The site on this bacterial transcriptional repressor mixes charged and greasy chemistry. Its helices present arginines and a glutamate beside a valine and a tyrosine, while neighboring strands and loops add aspartates, a leucine and a tryptophan. A binder has to cover the nonpolar patches without stranding the charges between them.

Target sequence: MDDAGFRRTRAREAVLRLLEKSGRPLSHQEIQKGLKEGACDRVTIYRALETLHSAGLLHRIQGSDGLWRFCAHRSTAGACPSNHIHFLCQGCGKMSCLPEQPLPWIQAPKGAAILSKQLVVHGLCAACAR

Starting design, a 91-residue minibinder: GPPYGEYKAEVYLSSKDAKKLRELIRRYGATVLSAAREGDEAAAVVNVKYGYLLDFVREAKSLKMKVMILDMNPSLIPESELKEIFSLLNQ

Backbone model:
């Protein structure tokens, strides 16, 4: 494995570990800030997220601000499975999970299969609402 | 407020045509924050001034590049332009 491949493997491990430790979905900018400064460049982080998503190790959630957040499929900090409602704070831009509120059951259109469901609500978190 | 040139979006781009990618970046005066090649694909993360963002995304998509906005303040972009940007990005 060449040096570039070694760095990409290290980046994938670092990104996944950060997301698994997180108790909430993180944006690309939050992931960049959460990694050791200078550890991964922006292209490397984006490509790591794409690879991890394709491998089924994370899922992504688009907020009303048009930005994507990512959470590990199997998080030790309170998993963020695709069946939860998410909350986006419009004040600080942080996304959180609303555990204990499953998504409603949805009857698919005739002949269709539902592959995923997501619901994002937006508002102000306690700190931003003060 | 900040000078006009400080209002920028952070955009990921990739293309199998590195020359077209570099030409697009130069044409819009985008600032390269990060770049890499993997196999036959070139990729970059750039800062694009908000005044050029719609045209930048429109041209990148017409060249069949992969495009994703990594960071921006949507309140600083006219609503009509923002809607078209999101429409292009969801294609």
């Amino acid at each position: 494995m060449d040096d570039a491949g070694f760095r990409r493997t290290r980046a994938r491990e670092a990104v996944l570990r950060l997301l698994e430790k997180s108790g909430r979905p993180l944006s690309h900018q939050e992931i960049q800030k959460g990694l050791k400064e200078g550890a991964c460049d922006r292209v490397t982080i984006y490509r790591a997220l794409e690879t991890l998503h394709s491998a089924g190790l994370l899922h992504r959630i688009q907020g009303s601000d048009g930005l994507w957040r990512f959470c590990a499929h199997r998080s030790t900090a309170g998993a963020c499975p695709s069946n939860h409602i998410h909350f986006l704070c419009q004040g600080c831009g942080k996304m959180s999970c609303l555990p204990e509120q499953p998504l409603p059951w949805i009857q698919a259109p005739k002949g269709a299969a539902i592959l995923s469901k997501q619901l994002v609500v937006h508002g102000l978190c306690a700190a931003c609402a003060r | 407020g900040p000078p006009y040139g400080e209002y920028k979006a952070e955009v990921y781009l990739s293309s199998k045509d590195a020359k077209k990618l570099r030409e697009l970046i130069r044409r819009y005066g985008a600032t390269v924050l990060s770049a890499a090649r993997e196999g036959d694909e070139a990729a970059a993360v750039v800062n694009v001034k908000y005044g050029y963002l719609l045209d930048f995304v429109r041209e990148a998509k017409s060249l069949k590049m992969k495009v994703m906005i990594l960071d921006m303040n949507p309140s600083l972009i006219p609503e009509s332009e923002l809607k078209e940007i999101f429409s292009l990005l969801n294609q």

All structures here are predictions, and every outcome is computed from them rather than measured.

The binder starts with its sheet against the target's helices. Its Glu10 forms a salt bridge with target Arg42, Glu38 and Glu41 with target Arg47, and Lys66 with target Glu50. Binder Leu33 and Val45 lie against target Arg42, and Tyr12, Met68 and Leu70 gather around target Tyr46. Each design mutates the reference, meaning the best binder so far, and is compared with it. Mutations are always in the binder.

## Design 1: positions 36 and 86

Valine in place of Ala36, with leucine in place of Phe86, scores above the starting design. On strand 2, Val36 only grazes target Val43 and Arg47, whereas alanine rested against Val43. On helix 3, leucine takes over the contact with target Gly66. Binder Tyr12 loses its hydrogen bond to target Arg47. These contacts do not explain the gain, but both mutations enter the reference.

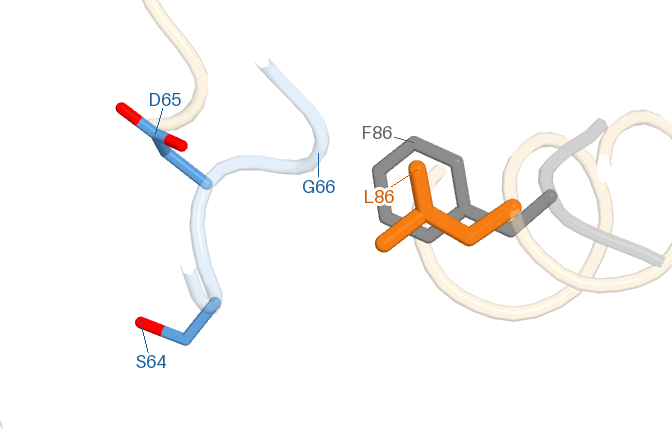
Leucine in place of Phe86 near target Ser64, Asp65 and Gly66, with the old side chain gray, the new one orange and target residues blue. The close-ups each come from a single predicted structure, whose polar contacts are dashed; the discussion ignores those that don't recur across predictions.

## Design 2: positions 45 and 74

Alanine in place of Val45 and leucine in place of Pro74 have a strongly negative predicted effect, and the complex cannot be placed reliably. Val45, on strand 3, had covered target Arg42 and Val43, while the loop proline lay against target Asp65. Either lost packing or a greasy side chain beside a carboxylate could be responsible.

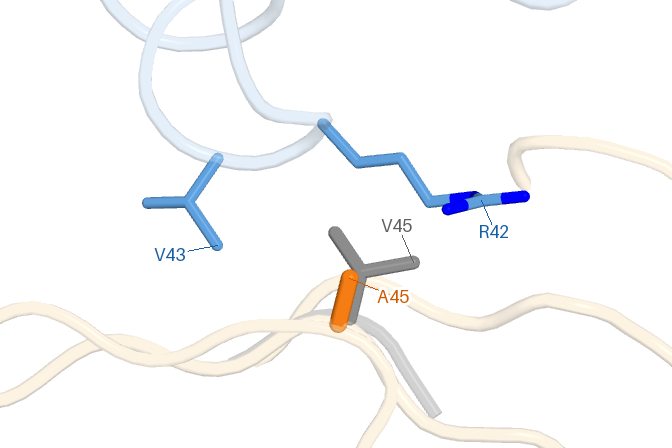
Alanine in place of Val45, with target Arg42 and Val43.

## Design 3: positions 68 and 86

With proline in place of Met68 and phenylalanine in place of Leu86, the design scores far below the reference. The binder shifts: residue 68 leaves target Tyr46 and Trp68 for Glu50 and Arg60, and Phe86 merely brushes target Gln62. Binder Lys66 loses its salt bridge and Leu70 its packing. Proline lacks a backbone NH and may distort strand 4.

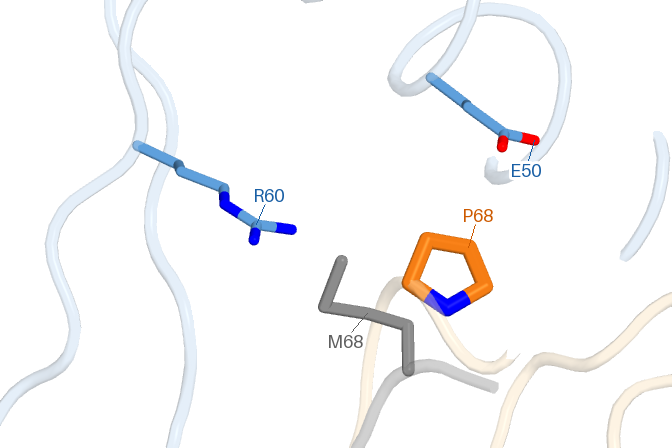
Proline in place of Met68 near target Glu50 and Arg60, with the old binder laid onto the new pose.

## Design 4: positions 38 and 86

Methionine in place of Glu38, together with glycine in place of Leu86, is predicted to impair binding severely. Methionine lies along target Arg47 without the former salt bridge, although binder Glu41 picks one up. Glycine gives up the contact with target Gly66 and may also loosen helix 3. The two costs cannot be separated.

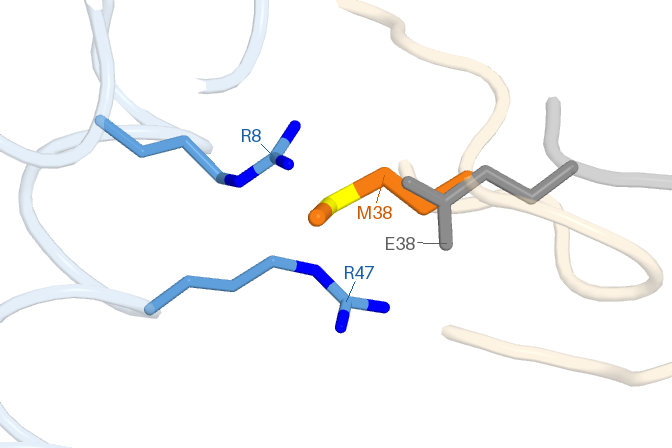
Methionine in place of Glu38, with target Arg8 and Arg47.

## Design 5: positions 66 and 68

The predicted effect of histidine in place of Lys66 and valine in place of Met68 is positive. The lysine's salt bridge to target Glu50 gives way to histidine hydrogen bonds with both Glu50 and Tyr46. Valine keeps the packing on target Tyr46 but no longer reaches Trp68. The added polar contact may help, as may valine's preference for strands. Both mutations are carried forward.

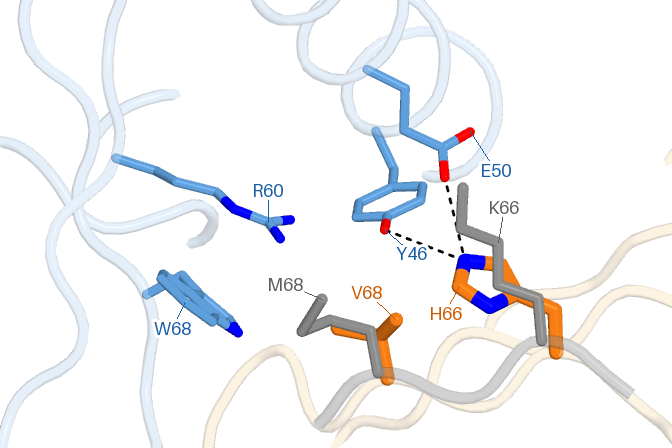
Histidine in place of Lys66 and valine in place of Met68, with target Tyr46, Glu50, Arg60 and Trp68.

## Design 6: positions 33 and 38

Phenylalanine in place of Leu33, paired with glutamine in place of Glu38, scores far below the reference. No dependable pose emerges. Both sit on strand 2, where leucine lay against target Arg42 and glutamate paired with target Arg47. A rigid ring may fit poorly at the first, and an amide cannot balance the charge of the second.

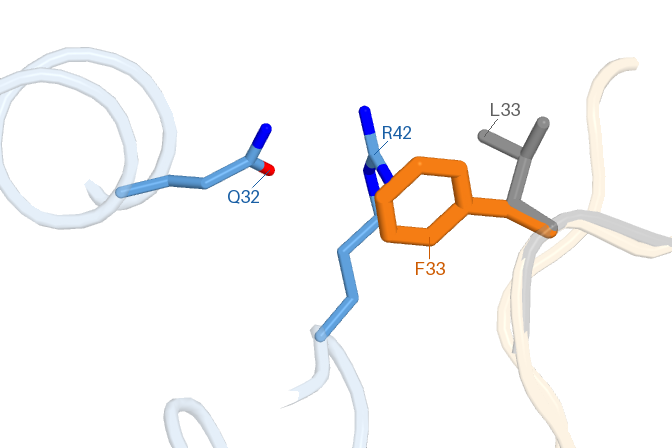
Phenylalanine in place of Leu33 near target Gln32 and Arg42, with the variant laid onto the earlier design's pose.

## Design 7: positions 45 and 86

Alanine in place of Val45 with phenylalanine in place of Leu86 scores about level with the reference, which is retained. Alanine still touches target Arg42 but loses Val43, which binder Val36 now covers. Phe86 spans target Asp65 as well as Gly66. Since Ala45 is tolerated here, Leu74 becomes the likelier culprit in design 2, though the backgrounds differ.

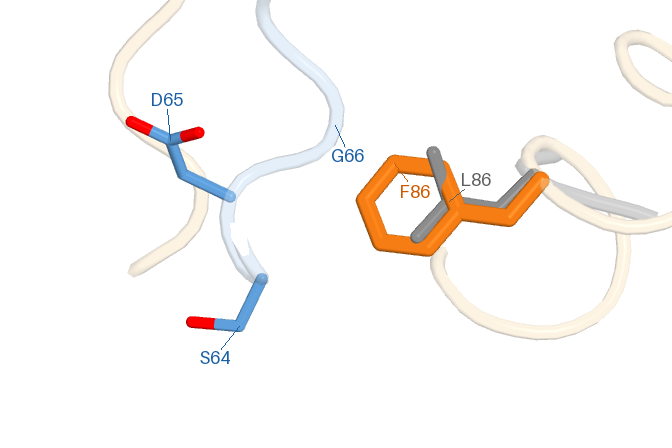
Phenylalanine in place of Leu86, with target Ser64, Asp65 and Gly66.

## Design 8: positions 45 and 70

Threonine in place of Val45 and phenylalanine in place of Leu70 are predicted to impair binding greatly, leaving the pose uncertain. Threonine brings a hydroxyl to the spot where valine covered target Arg42 and Val43. Phenylalanine may be too bulky for leucine's place on strand 4, against target His28 and Tyr46.

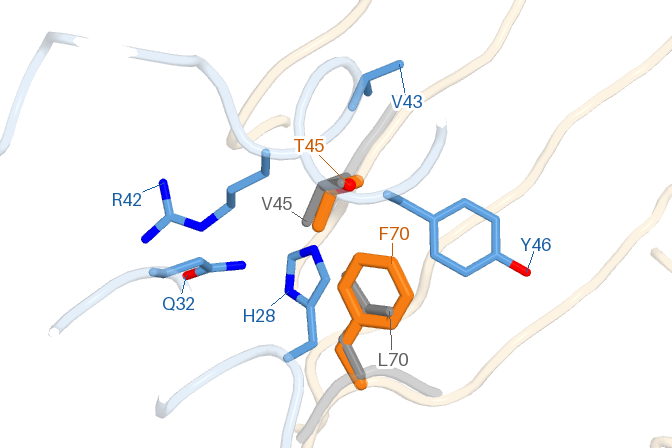
Threonine in place of Val45 and phenylalanine in place of Leu70, with target His28, Arg42, Val43 and Tyr46.

## Design 9: positions 70 and 72

For arginine in place of Leu70 plus glutamine in place of Met72, the predicted effect is strongly negative. The binder finds no reliable position. Met72, in a loop, had only skimmed target Asp65 and Leu67, so suspicion falls more on the long, charged arginine replacing a nonpolar contact with target His28 and Tyr46.

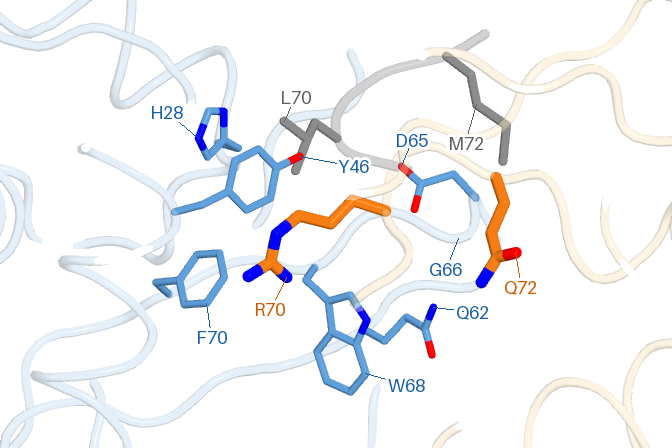
Arginine in place of Leu70 and glutamine in place of Met72, with target His28, Tyr46, Asp65 and Trp68.

## Design 10: positions 69 and 86

A design with proline in place of Ile69 and lysine in place of Leu86 scores far below the reference. Its docking is unresolved. Isoleucine had packed against target Leu67, and leucine against target Gly66. Another proline in strand 4 may break the sheet's hydrogen bonding, while lysine puts a charge where a nonpolar side chain sat.

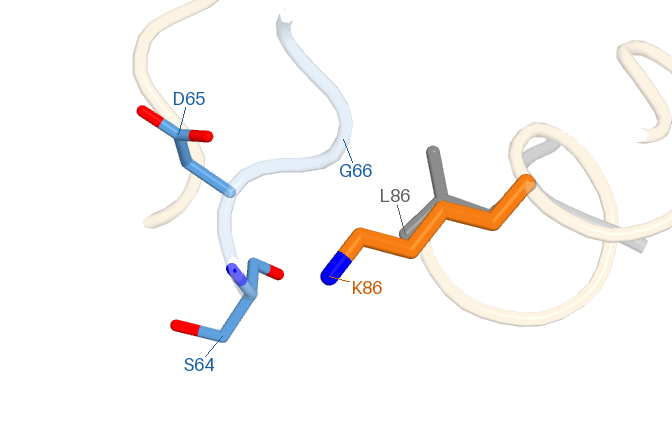
Lysine in place of Leu86 near target Ser64, Asp65 and Gly66, with the variant laid onto the earlier design's pose.

## Design 11: positions 72 and 74

Tyrosine in place of Met72, along with serine in place of Pro74, is predicted to improve binding. Where methionine hardly made contact, tyrosine rests on target Asp65 and Leu67 and hydrogen bonds to the Asp65 backbone. Serine keeps proline's contact with Asp65. Binder Asn90 gains a hydrogen bond to target Gln62, while Leu86 eases away from target Gly66. Tyrosine's mix of flat surface and polarity plausibly suits this patch, though its share is not isolated. The pair joins the reference.

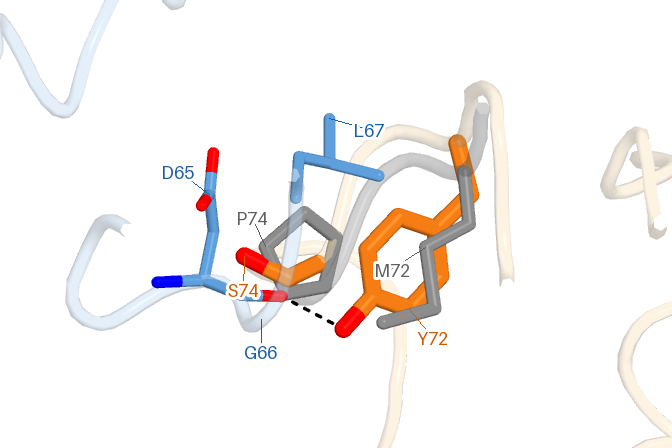
Tyrosine in place of Met72 and serine in place of Pro74, with target Asp65, Gly66 and Leu67.

## Design 12: positions 33 and 74

Phenylalanine in place of Leu33 and asparagine in place of Ser74 have a large negative predicted effect. Residue 33 still lies against target Arg42 and residue 74 against target Asp65, so the contacts offer no explanation. Phe33 also featured in design 6, which makes it suspect.

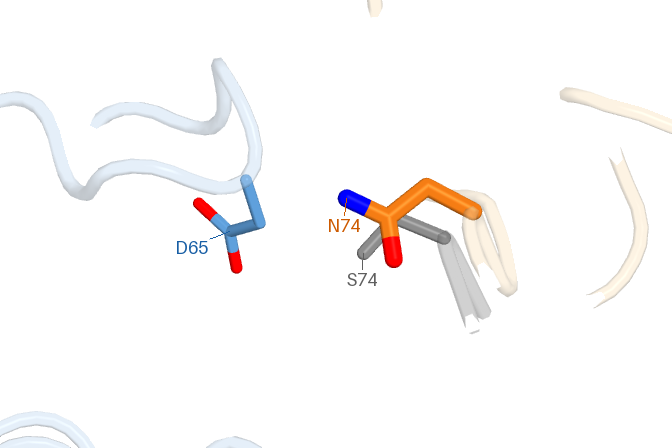
Asparagine in place of Ser74, with target Asp65.

## Design 13: positions 68 and 71

Isoleucine in place of Val68, combined with threonine in place of Asp71, scores far below the reference. The modelled arrangement is unreliable. Isoleucine enlarges the side chain facing target Tyr46, although the longer methionine once fitted there. Threonine replaces the carboxylate that hydrogen bonded to target Gln29. Which matters more is unclear.

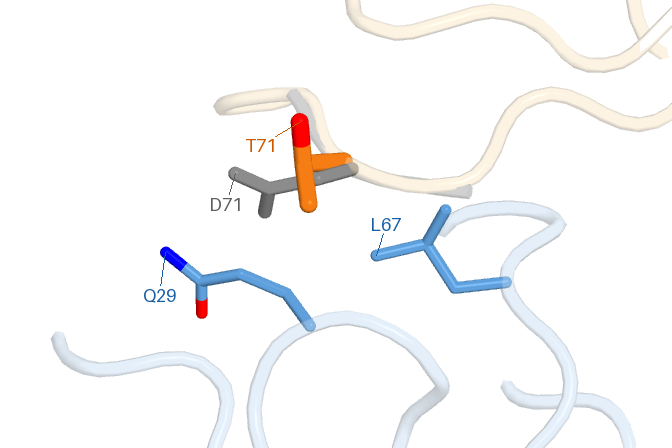
Threonine in place of Asp71 near target Gln29 and Leu67, with the variant laid onto the earlier design's pose.

## Design 14: positions 10 and 71

Glutamine in place of Glu10 and asparagine in place of Asp71 are predicted to impair binding sharply, with no trustworthy pose. Each mutation keeps the shape but removes a charge. On strand 1, that rules out the salt bridge with target Arg42. On strand 4, it may weaken the hydrogen bond to target Gln29.

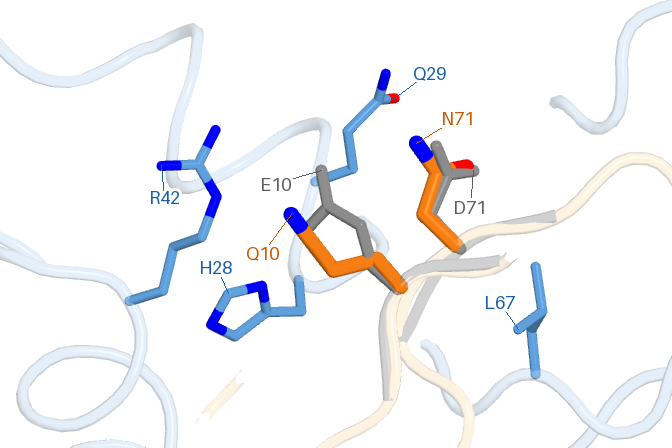
Glutamine in place of Glu10 and asparagine in place of Asp71 near target Gln29 and Arg42, with the variant laid onto the earlier design's pose.

## Design 15: positions 38 and 44

With glutamine in place of Glu38 and histidine in place of Ala44, the predicted effect is neutral and the reference stands. Glutamine drops the salt bridge to target Arg47, and binder Glu41 forms one instead. Histidine, like alanine, scarcely reaches target Val43. The charge at 38 appears dispensable, pointing further toward Phe33 in design 6, and toward methionine or Gly86 in design 4.

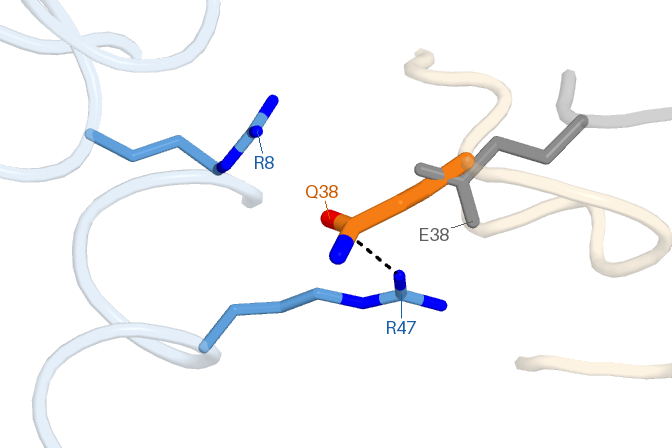
Glutamine in place of Glu38, with target Arg8 and Arg47.

## Design 16: positions 45 and 86

Isoleucine in place of Val45 with phenylalanine in place of Leu86 scores below the reference. Isoleucine keeps the packing on target Arg42 and Val43, and phenylalanine sits more firmly on target Asp65 and Gly66. However, the hydrogen bonds from binder His66 to target Tyr46 and from Asn90 to target Gln62 disappear. The extra bulk may nudge the surfaces out of alignment.

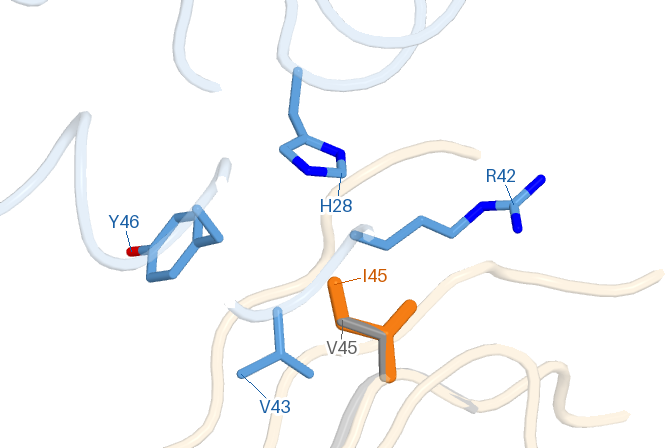
Isoleucine in place of Val45, with target His28, Arg42, Val43 and Tyr46.

## Design 17: positions 66 and 72

The predicted effect is negative for lysine in place of His66 and arginine in place of Tyr72. Lysine restores the salt bridge with target Glu50 but gives up Tyr46. Arginine holds the backbone hydrogen bond to target Asp65 yet loses Leu67, and the contacts of binder Ser74 and Asn90 lapse. Positive charges near these target acids seem not to repay what is lost.

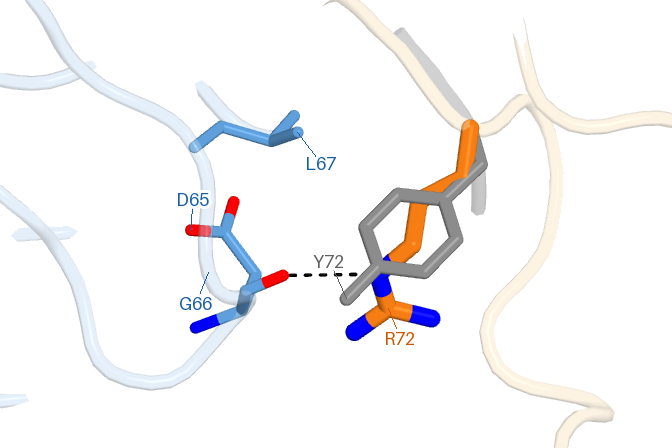
Arginine in place of Tyr72, with target Asp65, Gly66 and Leu67.

## Design 18: positions 34 and 70

Aspartate in place of Ser34, with isoleucine in place of Leu70, is predicted to impair binding. Serine had hydrogen bonded to the backbone of target Val43. Aspartate instead engages target Arg42, through a backbone hydrogen bond and a salt bridge, but sits close to the like charge of target Asp41. Isoleucine retains target His28 and loses Tyr46. Repulsion and poorer packing may both contribute.

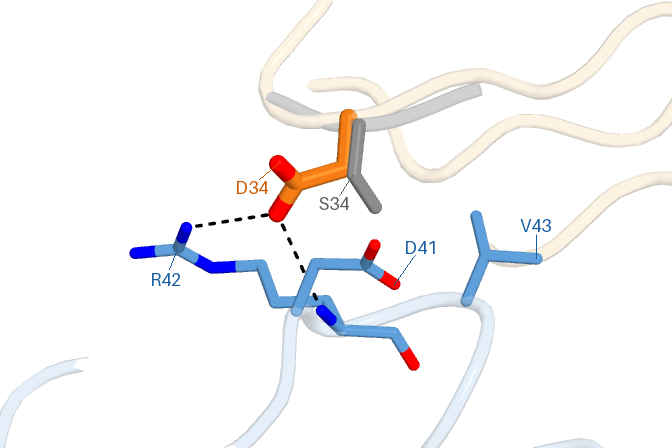
Aspartate in place of Ser34, with target Asp41, Arg42 and Val43.

## Design 19: positions 66 and 71

Asparagine in place of His66 and asparagine in place of Asp71 leave predicted binding essentially unchanged, so neither is kept. The hydrogen bonds to target Tyr46, Glu50 and Gln29 go, though Asn71 still leans on Gln29. New salt bridges, from binder Glu38 to target Arg8 and Glu41 to target Arg47, may compensate. The tolerance of Asn71 suggests that neutralizing Glu10 was the larger problem in design 14.

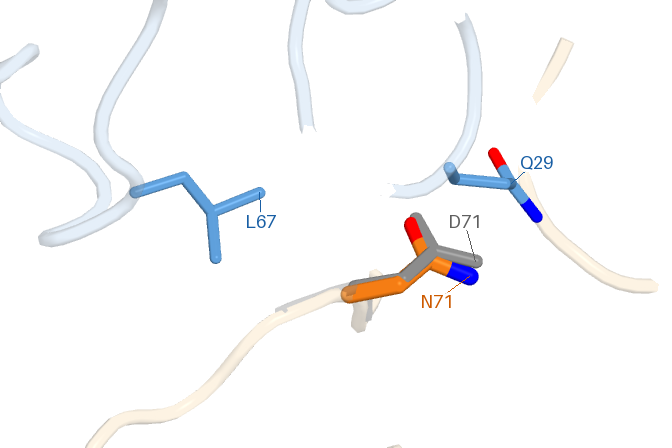
Asparagine in place of Asp71, with target Gln29 and Leu67.

## The resulting binder

Design 11 is the best overall. It scores far above the start, and its interface is predicted with confidence. It carries Val36, His66, Val68, Tyr72, Ser74 and Leu86.

Final sequence: GPPYGEYKAEVYLSSKDAKKLRELIRRYGATVLSAVREGDEAAAVVNVKYGYLLDFVREAKSLKMHVVILDYNSSLIPESELKEILSLLNQ

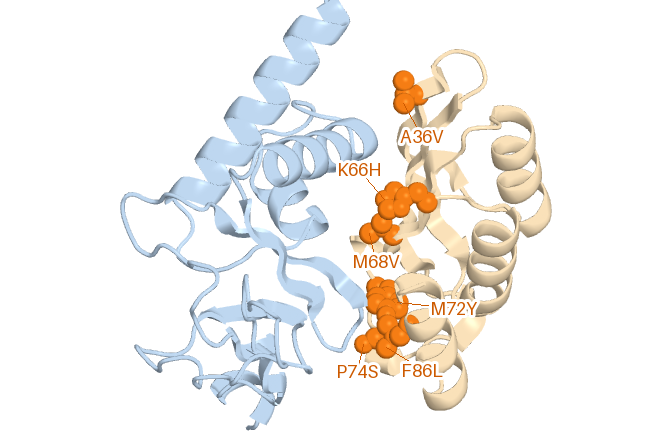
The whole final complex, with the target pale blue, the binder pale orange and side chains that differ from the start as orange spheres.

## What this target wants

Because the mutations come in pairs, preferences at single positions are inferences. Around target Arg42 and Val43, the predictions favor a binder with glutamate at 10, leucine at 33, serine at 34 and a compact nonpolar residue such as valine at 45. Target Arg47 is met by binder Tyr12 and Glu38, though Glu41 can supply the acid instead.

Around target Tyr46, they favor valine at 68 and leucine at 70, where aromatic, charged and isomeric replacements all accompany losses. Histidine at 66 links target Tyr46 and Glu50, and aspartate at 71 bonds to target Gln29, but both can give way to asparagine. Near target Asp65 and Leu67, the favored combination is isoleucine at 69, tyrosine at 72 and a small serine at 74, with a nonpolar residue at 86 and Asn90 reaching target Gln62.

The predictions argue against proline in strand 4, phenylalanine at 33, a neutral residue at 10, leucine or asparagine at 74, glycine or lysine at 86, and an acid beside target Asp41.